Antibody recognition of a charged surface on prophage PssSM-02

A site that mixes opposite charges with exposed nonpolar side chains poses an awkward chemical problem, because a binder must cover the nonpolar surface without burying charges that lack partners. The target here, a Pseudomonas protein from prophage PssSM-02, presented such a site: a helical leucine and tyrosine, a group of acidic residues and a basic loop.

Target sequence: MTNFTSGFNTTNLKVLRGLINSALANLHPEISIEAGKITYDPQGTCTIKVEATVKGAKSKAQTELEQAANLYGYDVSQTKPHTSLGPCKLVGFNSRARKSPWIVECPKGRYKLEDDVVERMWGQSKQ

Starting antibody Fv: VH: QVQLVQSGAEVKKPGASVKVSCKAFGYNFLSSIMHWVRQAPGQGLEWVGWILVRRGRTNYAQKFQGRVTMTRDTSISTAYMELSRLRSDDTAVYYCARSRFPASDLDIWGQGTMVTVSS VL: DIQMTQSPSSVSASVGDRVTIACRASESIDDDLNWYQQRPGKAPQLLIYAADKLESGVPSRFSGSGSGTDFTLTINSLQPEDFATYYCQQDINFKFTFGGGTKLEIK

Predicted structure:
Amino acid sequence: MTNFTSGFNTTNLKVLRGLINSALANLHPEISIEAGKITYDPQGTCTIKVEATVKGAKSKAQTELEQAANLYGYDVSQTKPHTSLGPCKLVGFNSRARKSPWIVECPKGRYKLEDDVVERMWGQSKQ
Amino acid sequence: QVQLVQSGAEVKKPGASVKVSCKAFGYNFLSSIMHWVRQAPGQGLEWVGWILVRRGRTNYAQKFQGRVTMTRDTSISTAYMELSRLRSDDTAVYYCARSRFPASDLDIWGQGTMVTVSS
Amino acid sequence: DIQMTQSPSSVSASVGDRVTIACRASESIDDDLNWYQQRPGKAPQLLIYAADKLESGVPSRFSGSGSGTDFTLTINSLQPEDFATYYCQQDINFKFTFGGGTKLEIK
């Protein structure tokens, strides 16, 4: 399903994102560049936001995580078990997310979690 | 039904204090941040501060530092804003409004509480 | 602190008109901008969040655009219930600032 002639969808946009990120990798030694938000018309047009960061700078998601974790009293250095995802670590926060703002890294990749799930895992008063 | 219900109107003298309550219904109060926003008659909206409900941590606008205290009682899903040393220019409608993160949008608003400060 | 400047401060328009309201931030706020509608005597209501995303239940005649410092709210084909005051608000980095408001009046 890497066919584009029938229009854009979430499946083939993952392939397109991968291709774009490959082309952008190491474009400049001081800058990290990657594809961000994609908006699309299923009939053949999409727009791709490109995000550039000075290497060594914290991403917006990392900065937001530090702020949110500090407010909630979470220790982001701790890895916590999750029944289906395995050991998870907080790696980001997206303040624009309506439901699942916390971003975790686990063995299978990155996942988005809701506040109540994160509080059960990293909540200090429950230990 | 998600809603915020505030306490009734207050009339105070200069120098007094006022405490406004905001009771939450229909959502997980602990997973929210309660903001307070005021509006003087004929004026725009002015942010007063927020309280992180789960932890009780607060952040106040500089203008209100030292005069405002925000608290909550999680057992009755209620947030409070107390403003001390009232002046006539504190006369305003005071709204509570909810968000999920301090930098987020205010998606649910209370009906407002009129506080009148007059000599 | 980030200053939010709205223009115009008021506008008169007729039902069916298209109206555009501007909001300018004194420094970049990315897309961390929200729009609120306040009808006379009522609490404000969220219309648009993250600059261009419609809140649930908001009619499609409302749209937002912009990023960085310049943002607009557009109302296509005004309805009687749209005559209200509109506020923009930034929420970046715990710095919460409202614009001065734009009063939309019937004419």
């Amino acid at each position: 399903m890497t066919n584009f002639t029938s229009g854009f969808n979430t499946t083939n946009l993952k392939v397109l994102r991968g291709l774009i990120n490959s082309a952008l990798a190491n474009l400049h030694p001081e800058i990290s560049i990657e594809a961000g938000k994609i908006t699309y018309d299923p009939q053949g047009t999409c727009t791709i936001k490109v995000e550039a960061t000075v290497k060594g700078a914290k991403s917006k998601a990392q900065t937001e995580l530090e702020q949110a974790a500090n407010l909630y009293g979470y220790d982001v250095s701790q890895t916590k078990p999750h029944t289906s995802l395995g050991p998870c670590k907080l790696v980001g926060f997206n303040s624009r997310a309506r439901k699942s703002p916390w971003i975790v890294e686990c063995p299978k990749g990155r996942y988005k979690l809701e506040d109540d799930v994160v509080e059960r895992m990293w909540g200090q008063s429950k230990q | 039904q998600v809603q915020l219900v505030q306490s009734g109107a207050e009339v105070k003298k200069p120098g007094a204090s006022v405490k406004v309550s905001c009771k939450a219904f229909g959502y997980n109060f602990l997973s929210s941040i309660m903001h307070w926003v005021r509006q003087a008659p004929g004026q725009g909206l002015e942010w007063v501060g927020w309280i992180l409900v789960r932890r009780g941590r607060t952040n106040y606008a500089q203008k209100f530092q030292g005069r405002v205290t925000m608290t909550r009682d999680t057992s009755i899903s209620t947030a409070y804003m107390e403003l001390s040393r009232l002046r006539s220019d504190d006369t305003a409608v005071y709204y509570c409004a909810r968000s999920r993160f301090p930098a987020s949008d205010l998606d649910i608003w209370g009906q407002g509480t009129m506080v009148t400060v007059s000599s | 602190d980030i200053q939010m400047t709205q223009s115009p401060s008021s506008v008169s328009a007729s039902v069916g008109d298209r109206v555009t309201i501007a909001c300018r931030a004194s420094e970049s706020i990315d897309d961390d901008l929200n729009w609120y509608q306040q009808r006379p005597g009522k609490a404000p209501q969220l219309l648009i969040y993250a600059a261009d995303k419609l809140e649930s239940g908001v009619p499609s005649r409302f749209s937002g655009s912009g990023s960085g410092t310049d943002f607009t709210l557009t109302i296509n084909s005004l309805q009687p219930e749209d005559f209200a005051t509109y506020y923009c608000q930034q929420d970046i980095n715990f710095k919460f600032t409202f614009g001065g408001g734009t009063k939309l009046e019937i004419k």

Binder residues are marked HC (heavy chain) or LC (light chain), and unmarked residues belong to the target. Numbering is sequential along each chain. All structures were computed, and every change in binding reflects how a model rated the predicted interface, with nothing measured.

In the starting design, the first running best, CDR-H2 covered Leu71 and Tyr72 and paired its arginines with Asp116 and Glu119. Light-chain carboxylates met Lys60, Arg96 and Arg98, while CDR-H3 reached Ala68, Phe93 and the basic loop.

1. The mutant HC R57L/LC F94I scored about level with the running best and was not kept. In CDR-H2, leucine retained the arginine's contact with Leu71 but could not hydrogen-bond to the Asn70 backbone. In CDR-L3, isoleucine still met Leu71 but no longer Gln67. HC Arg55 also lost its salt bridge to Glu119 and moved its hydrogen bond from the backbone of Tyr72 to that of Leu71, so these polar contacts appeared to allow some rearrangement.

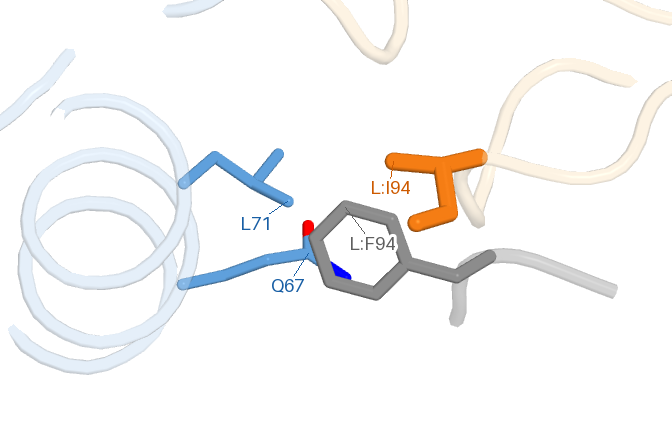
LC F94I beside Gln67 and Leu71, with the old side chain in gray, the new one in orange and target residues in blue. Each close-up shows one of several predicted models, with close polar atoms joined by dashes; only those that persist from model to model count as bonds in the text.

2. HC R54N/LC Y49F was predicted to impair binding severely. HC Arg54 in CDR-H2 had rested against Tyr72 and formed salt bridges with Asp116 and Glu119, while the framework residue LC Tyr49 lay against Arg98. Asparagine is shorter than arginine and neutral, and phenylalanine lacks the tyrosine hydroxyl. The model could not place this mutant reliably, and neither mutation could be blamed alone.

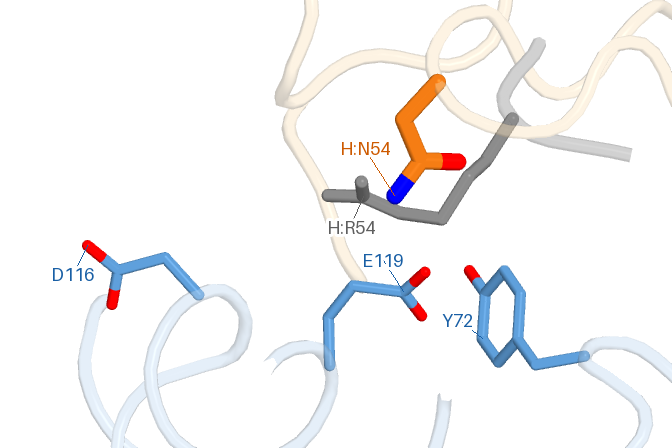
The site of HC R54N, with Tyr72, Asp116 and Glu119.

3. HC F101I/LC E55N scored below the running best. In CDR-H3, the phenylalanine had contacted Ala68 and Phe93, whereas isoleucine kept Phe93 and otherwise met Ser95, Ala97 and Pro101. In CDR-L2, a salt bridge to Arg98 dwindled to a glancing contact. Losing the ring, the charge or both may have been responsible.

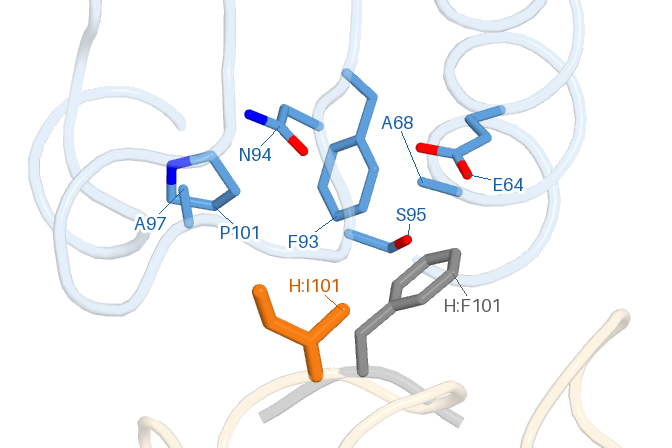
HC F101I among Ala68, Phe93, Ser95, Ala97 and Pro101.

4. With HC L52F, predicted binding was weaker. Both leucine and phenylalanine at this CDR-H2 position sat against Leu71 and Tyr72, so the contacts did not explain the decline. The larger, flatter ring possibly fitted the same patch less comfortably.

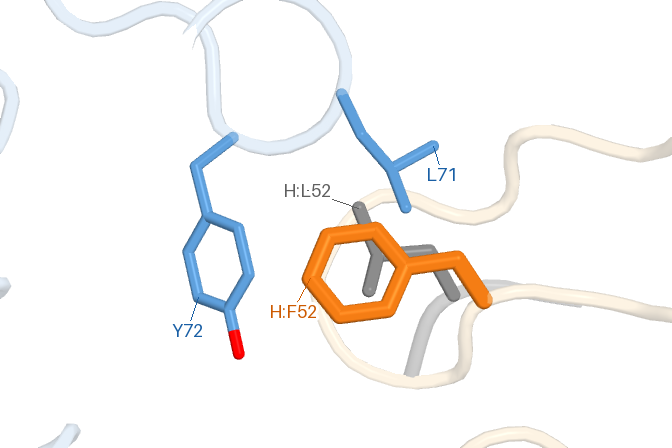
HC L52F next to Leu71 and Tyr72.

5. HC R54I/R57K left predicted binding essentially unchanged and was not carried forward. Isoleucine preserved packing against Tyr72 and Glu119 without the salt bridges, and lysine stayed on Leu71 while hydrogen-bonding to the backbones of Asn70 and Leu71. HC Asn28 and HC Ser31 lost their hydrogen bonds to Asp116, and LC Phe94 left Leu71. The charge of HC Arg54 thus seemed dispensable in this pairing, perhaps because the packing survived.

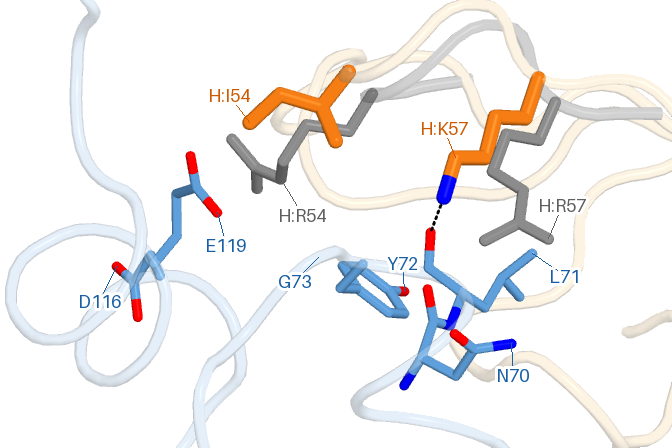
HC R54I/R57K with Asn70, Leu71, Tyr72, Asp116 and Glu119.

6. HC R100W scored on a par with the running best, which was retained. The CDR-H3 arginine had placed a positive charge near Arg98, and tryptophan packed against that residue instead. HC Arg54 gained a salt bridge to Asp115, while LC Ala50 lost contact with Arg96. Removing an apparent repulsion therefore brought no net predicted benefit.

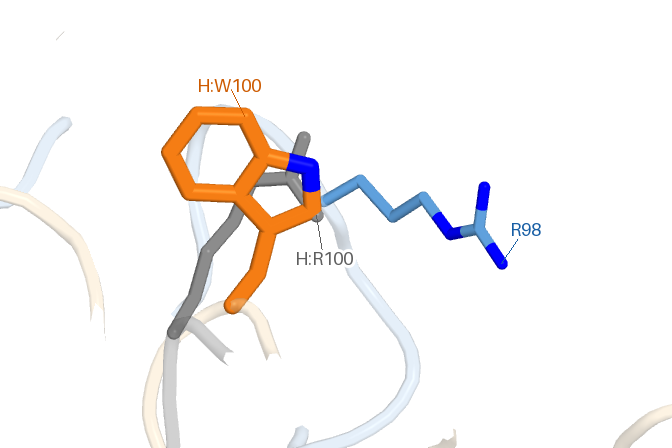
HC R100W alongside Arg98.

7. HC R100E was, by the model, far less likely to bind. A carboxylate might have been expected to turn the like-charge approach to Arg98 into a salt bridge, but no dependable complex emerged. One possible reason was that HC Asp105 and LC Glu55 already paired with Arg98, so another acid would have crowded negative charge around it.

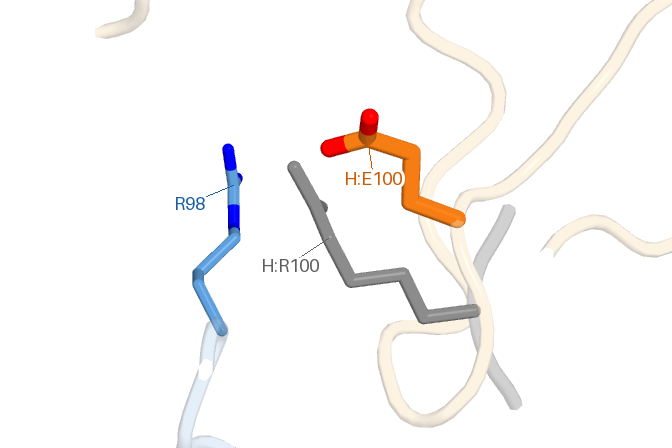
The site of HC R100E, with Arg98.

8. HC R100I was predicted to impair binding. Isoleucine only grazed Arg98, and LC Phe94 lost Gln67, although HC Ser31 and HC Arg54 gained polar contacts with Asp115 and HC Pro102 met Pro101. Taken together, the mutations of HC Arg100 suggested that a large, non-acidic side chain able to reach Arg98 mattered more than relief of the repulsion.

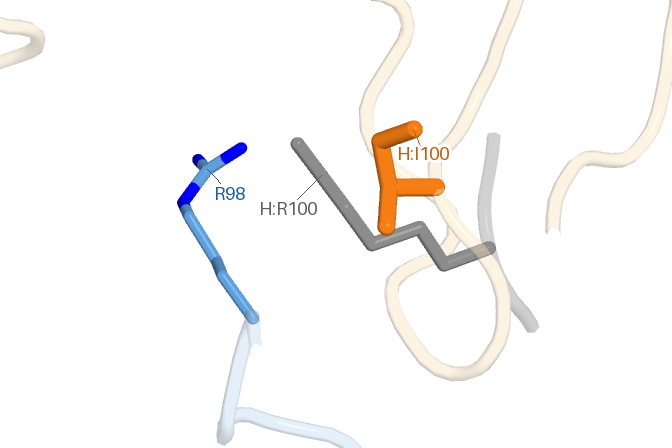
HC R100I shown with Arg98.

9. The mutant HC S31I scored below the running best. The CDR-H1 serine had hydrogen-bonded to Asp116, which an isoleucine side chain cannot do. Putting a bulky nonpolar group beside a carboxylate was a plausible cost, but the modelled complex was too uncertain to show new contacts.

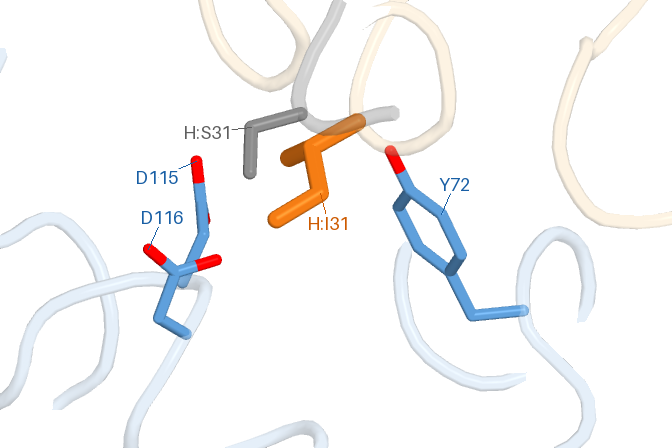
The site of HC S31I, with Tyr72, Asp115 and Asp116.

10. For HC R54H/R55Y, predicted binding was much weaker. Both arginines had lain against Tyr72 and between them paired with Asp116 and Glu119, and HC Arg55 had also hydrogen-bonded to the Tyr72 backbone. No trustworthy arrangement was found for the mutant. Replacing both flexible cations with largely neutral rings may have left the acidic patch poorly matched, though the individual effects were not separable.

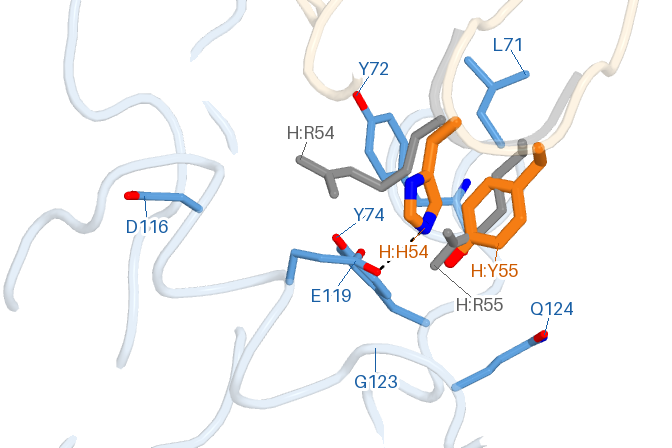
The sites of HC R54H/R55Y, with Leu71, Tyr72, Asp116 and Glu119.

11. HC A103G was predicted to improve binding greatly, and it became the running best. The CDR-H3 alanine had made no persistent contact with the target, whereas glycine formed a backbone hydrogen bond to Ser95. HC Phe101 gained Asp115 and LC Phe94 gained Ala68 and Phe93, while HC Arg57 ceased packing against Leu71. Glycine permits backbone angles that alanine disfavors, which probably let the loop settle more closely against the target.

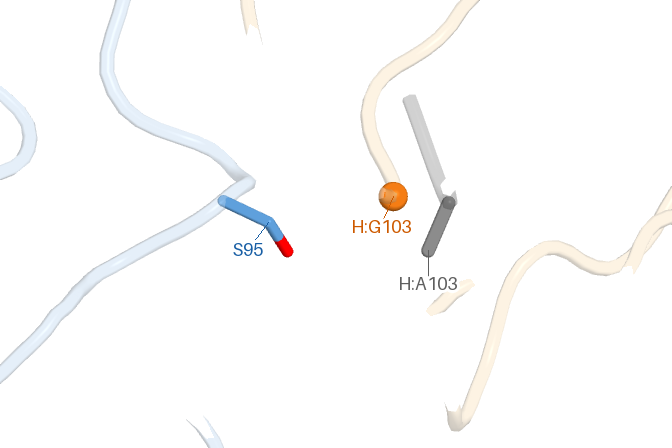
HC A103G beside Ser95.

12. HC F101R scored below the new running best. In that background, the phenylalanine lay against Ala97, Arg98, Lys99, Pro101 and Asp115. Arginine contacted Phe93, Ser95 and Pro101, hydrogen-bonded to the Ala97 backbone and formed a salt bridge with Asp115. HC Arg57 regained its packing with Leu71, but HC Pro102 and LC Phe94 both lost Phe93. The new polar bonds apparently did not repay the disturbed packing or the cost of a cation beside a basic loop.

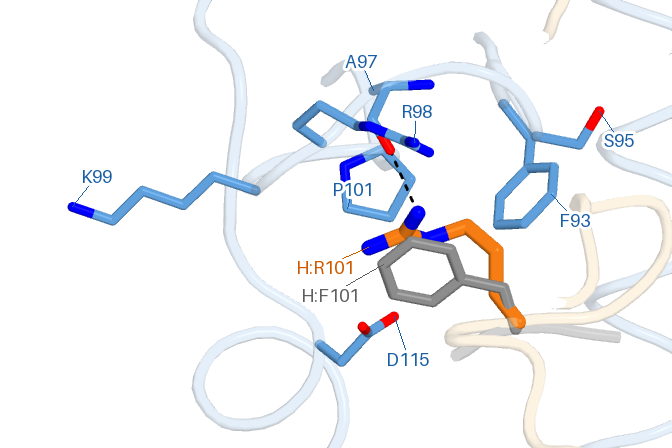
HC F101R among Phe93, Ser95, Ala97, Arg98, Lys99, Pro101 and Asp115.

13. HC R57K made no appreciable difference to predicted binding and was not adopted. Lysine reproduced the arginine's hydrogen bonds to the backbones of Asn70 and Leu71 and added packing against Leu71. Either long, positively charged donor seemed able to serve these carbonyls.

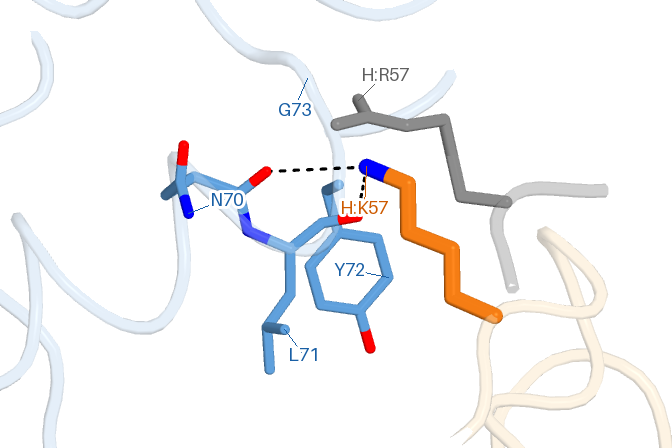
HC R57K with Asn70, Leu71, Tyr72 and Gly73.

14. By the model, HC S104L was much less likely to bind. Serine and leucine alike only brushed Ser95, so the direct contact explained little. Nearby, however, HC Phe101 moved from Ala97, Arg98 and Lys99 to Tyr72 and Phe93, and in CDR-H2, HC Arg57 gained packing with Leu71. The larger side chain may have disrupted the CDR-H3 shape allowed by the adjacent glycine.

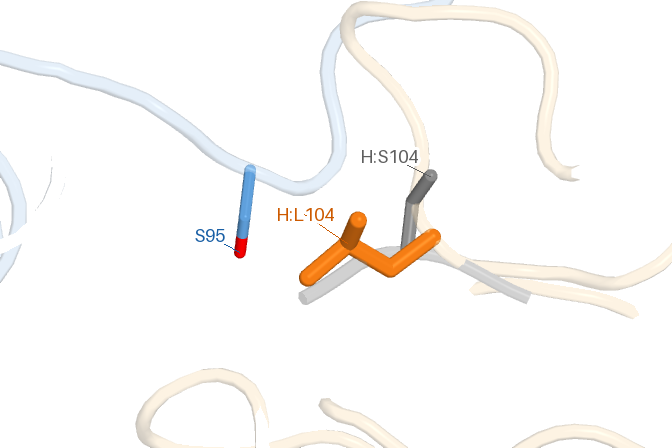
HC S104L shown with Ser95.

15. HC I33L/LC D32H scored above the running best and replaced it. Neither side chain at HC position 33, in CDR-H1, made lasting contact with the target. In CDR-L1, the aspartate had paired with Lys60 and Arg96 but sat near the like-charged Glu64, whereas histidine simply rested against Arg96. HC Ser31 and HC Arg54 gained polar contacts with Asp115, while HC Phe101 lost Arg98 and Asp115 and LC Phe94 lost Phe93. Relief of repulsion from Glu64 or repacking around the leucine could have contributed, but neither mutation was tested alone.

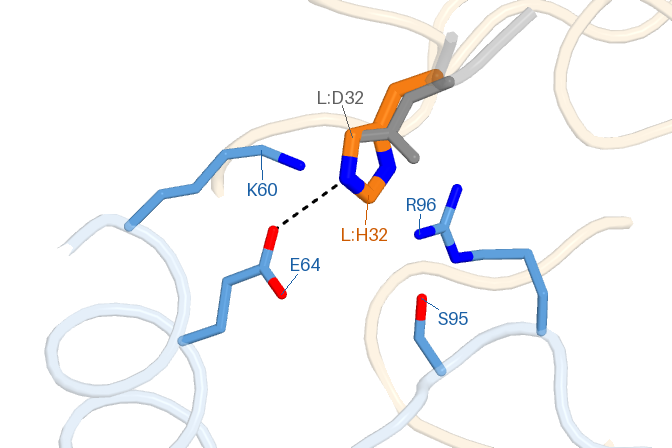
LC D32H among Lys60, Glu64, Ser95 and Arg96.

The best design overall combined HC I33L/A103G with LC D32H. It scored far above the starting design, and its interface was predicted with confidence.

Final sequence: VH: QVQLVQSGAEVKKPGASVKVSCKAFGYNFLSSLMHWVRQAPGQGLEWVGWILVRRGRTNYAQKFQGRVTMTRDTSISTAYMELSRLRSDDTAVYYCARSRFPGSDLDIWGQGTMVTVSS VL: DIQMTQSPSSVSASVGDRVTIACRASESIDDHLNWYQQRPGKAPQLLIYAADKLESGVPSRFSGSGSGTDFTLTINSLQPEDFATYYCQQDINFKFTFGGGTKLEIK

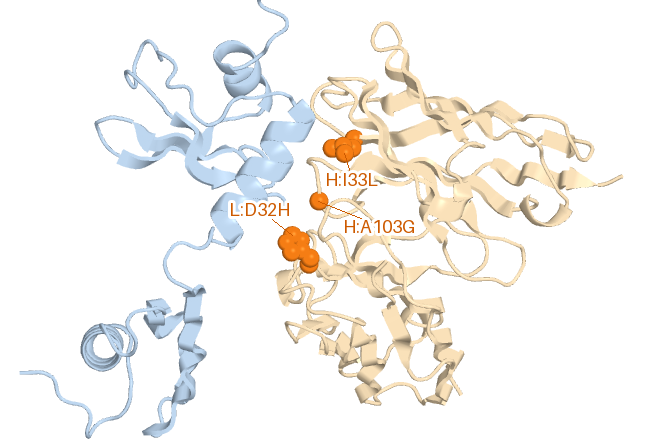
The whole final complex, with the target in pale blue, the binder in pale orange and side chains that differ from the start as orange spheres.

For this target, the predictions favored nonpolar cover over Leu71 and Tyr72, supplied by HC Trp50, HC Leu52, HC Pro102 and LC Phe94, with arginine or lysine at HC 57 bonding to the adjoining backbone. The acidic patch of Asp115, Asp116 and Glu119 was served by small polar donors at HC 28 and 31 and arginines at HC 54 and 55. Carboxylates at LC 30, LC 31, LC 55 and HC 105 matched Lys60, Arg96 and Arg98, although histidine was preferred at LC 32 when accompanied by HC Leu33. In CDR-H3, the model favored arginine or tryptophan at HC 100, phenylalanine at HC 101, serine at HC 104 and, for the largest gain, glycine at HC 103. It disfavored added bulk at HC 31, 52 or 104, glutamate or isoleucine at HC 100, and the replacement of both HC Arg54 and HC Arg55 with rings.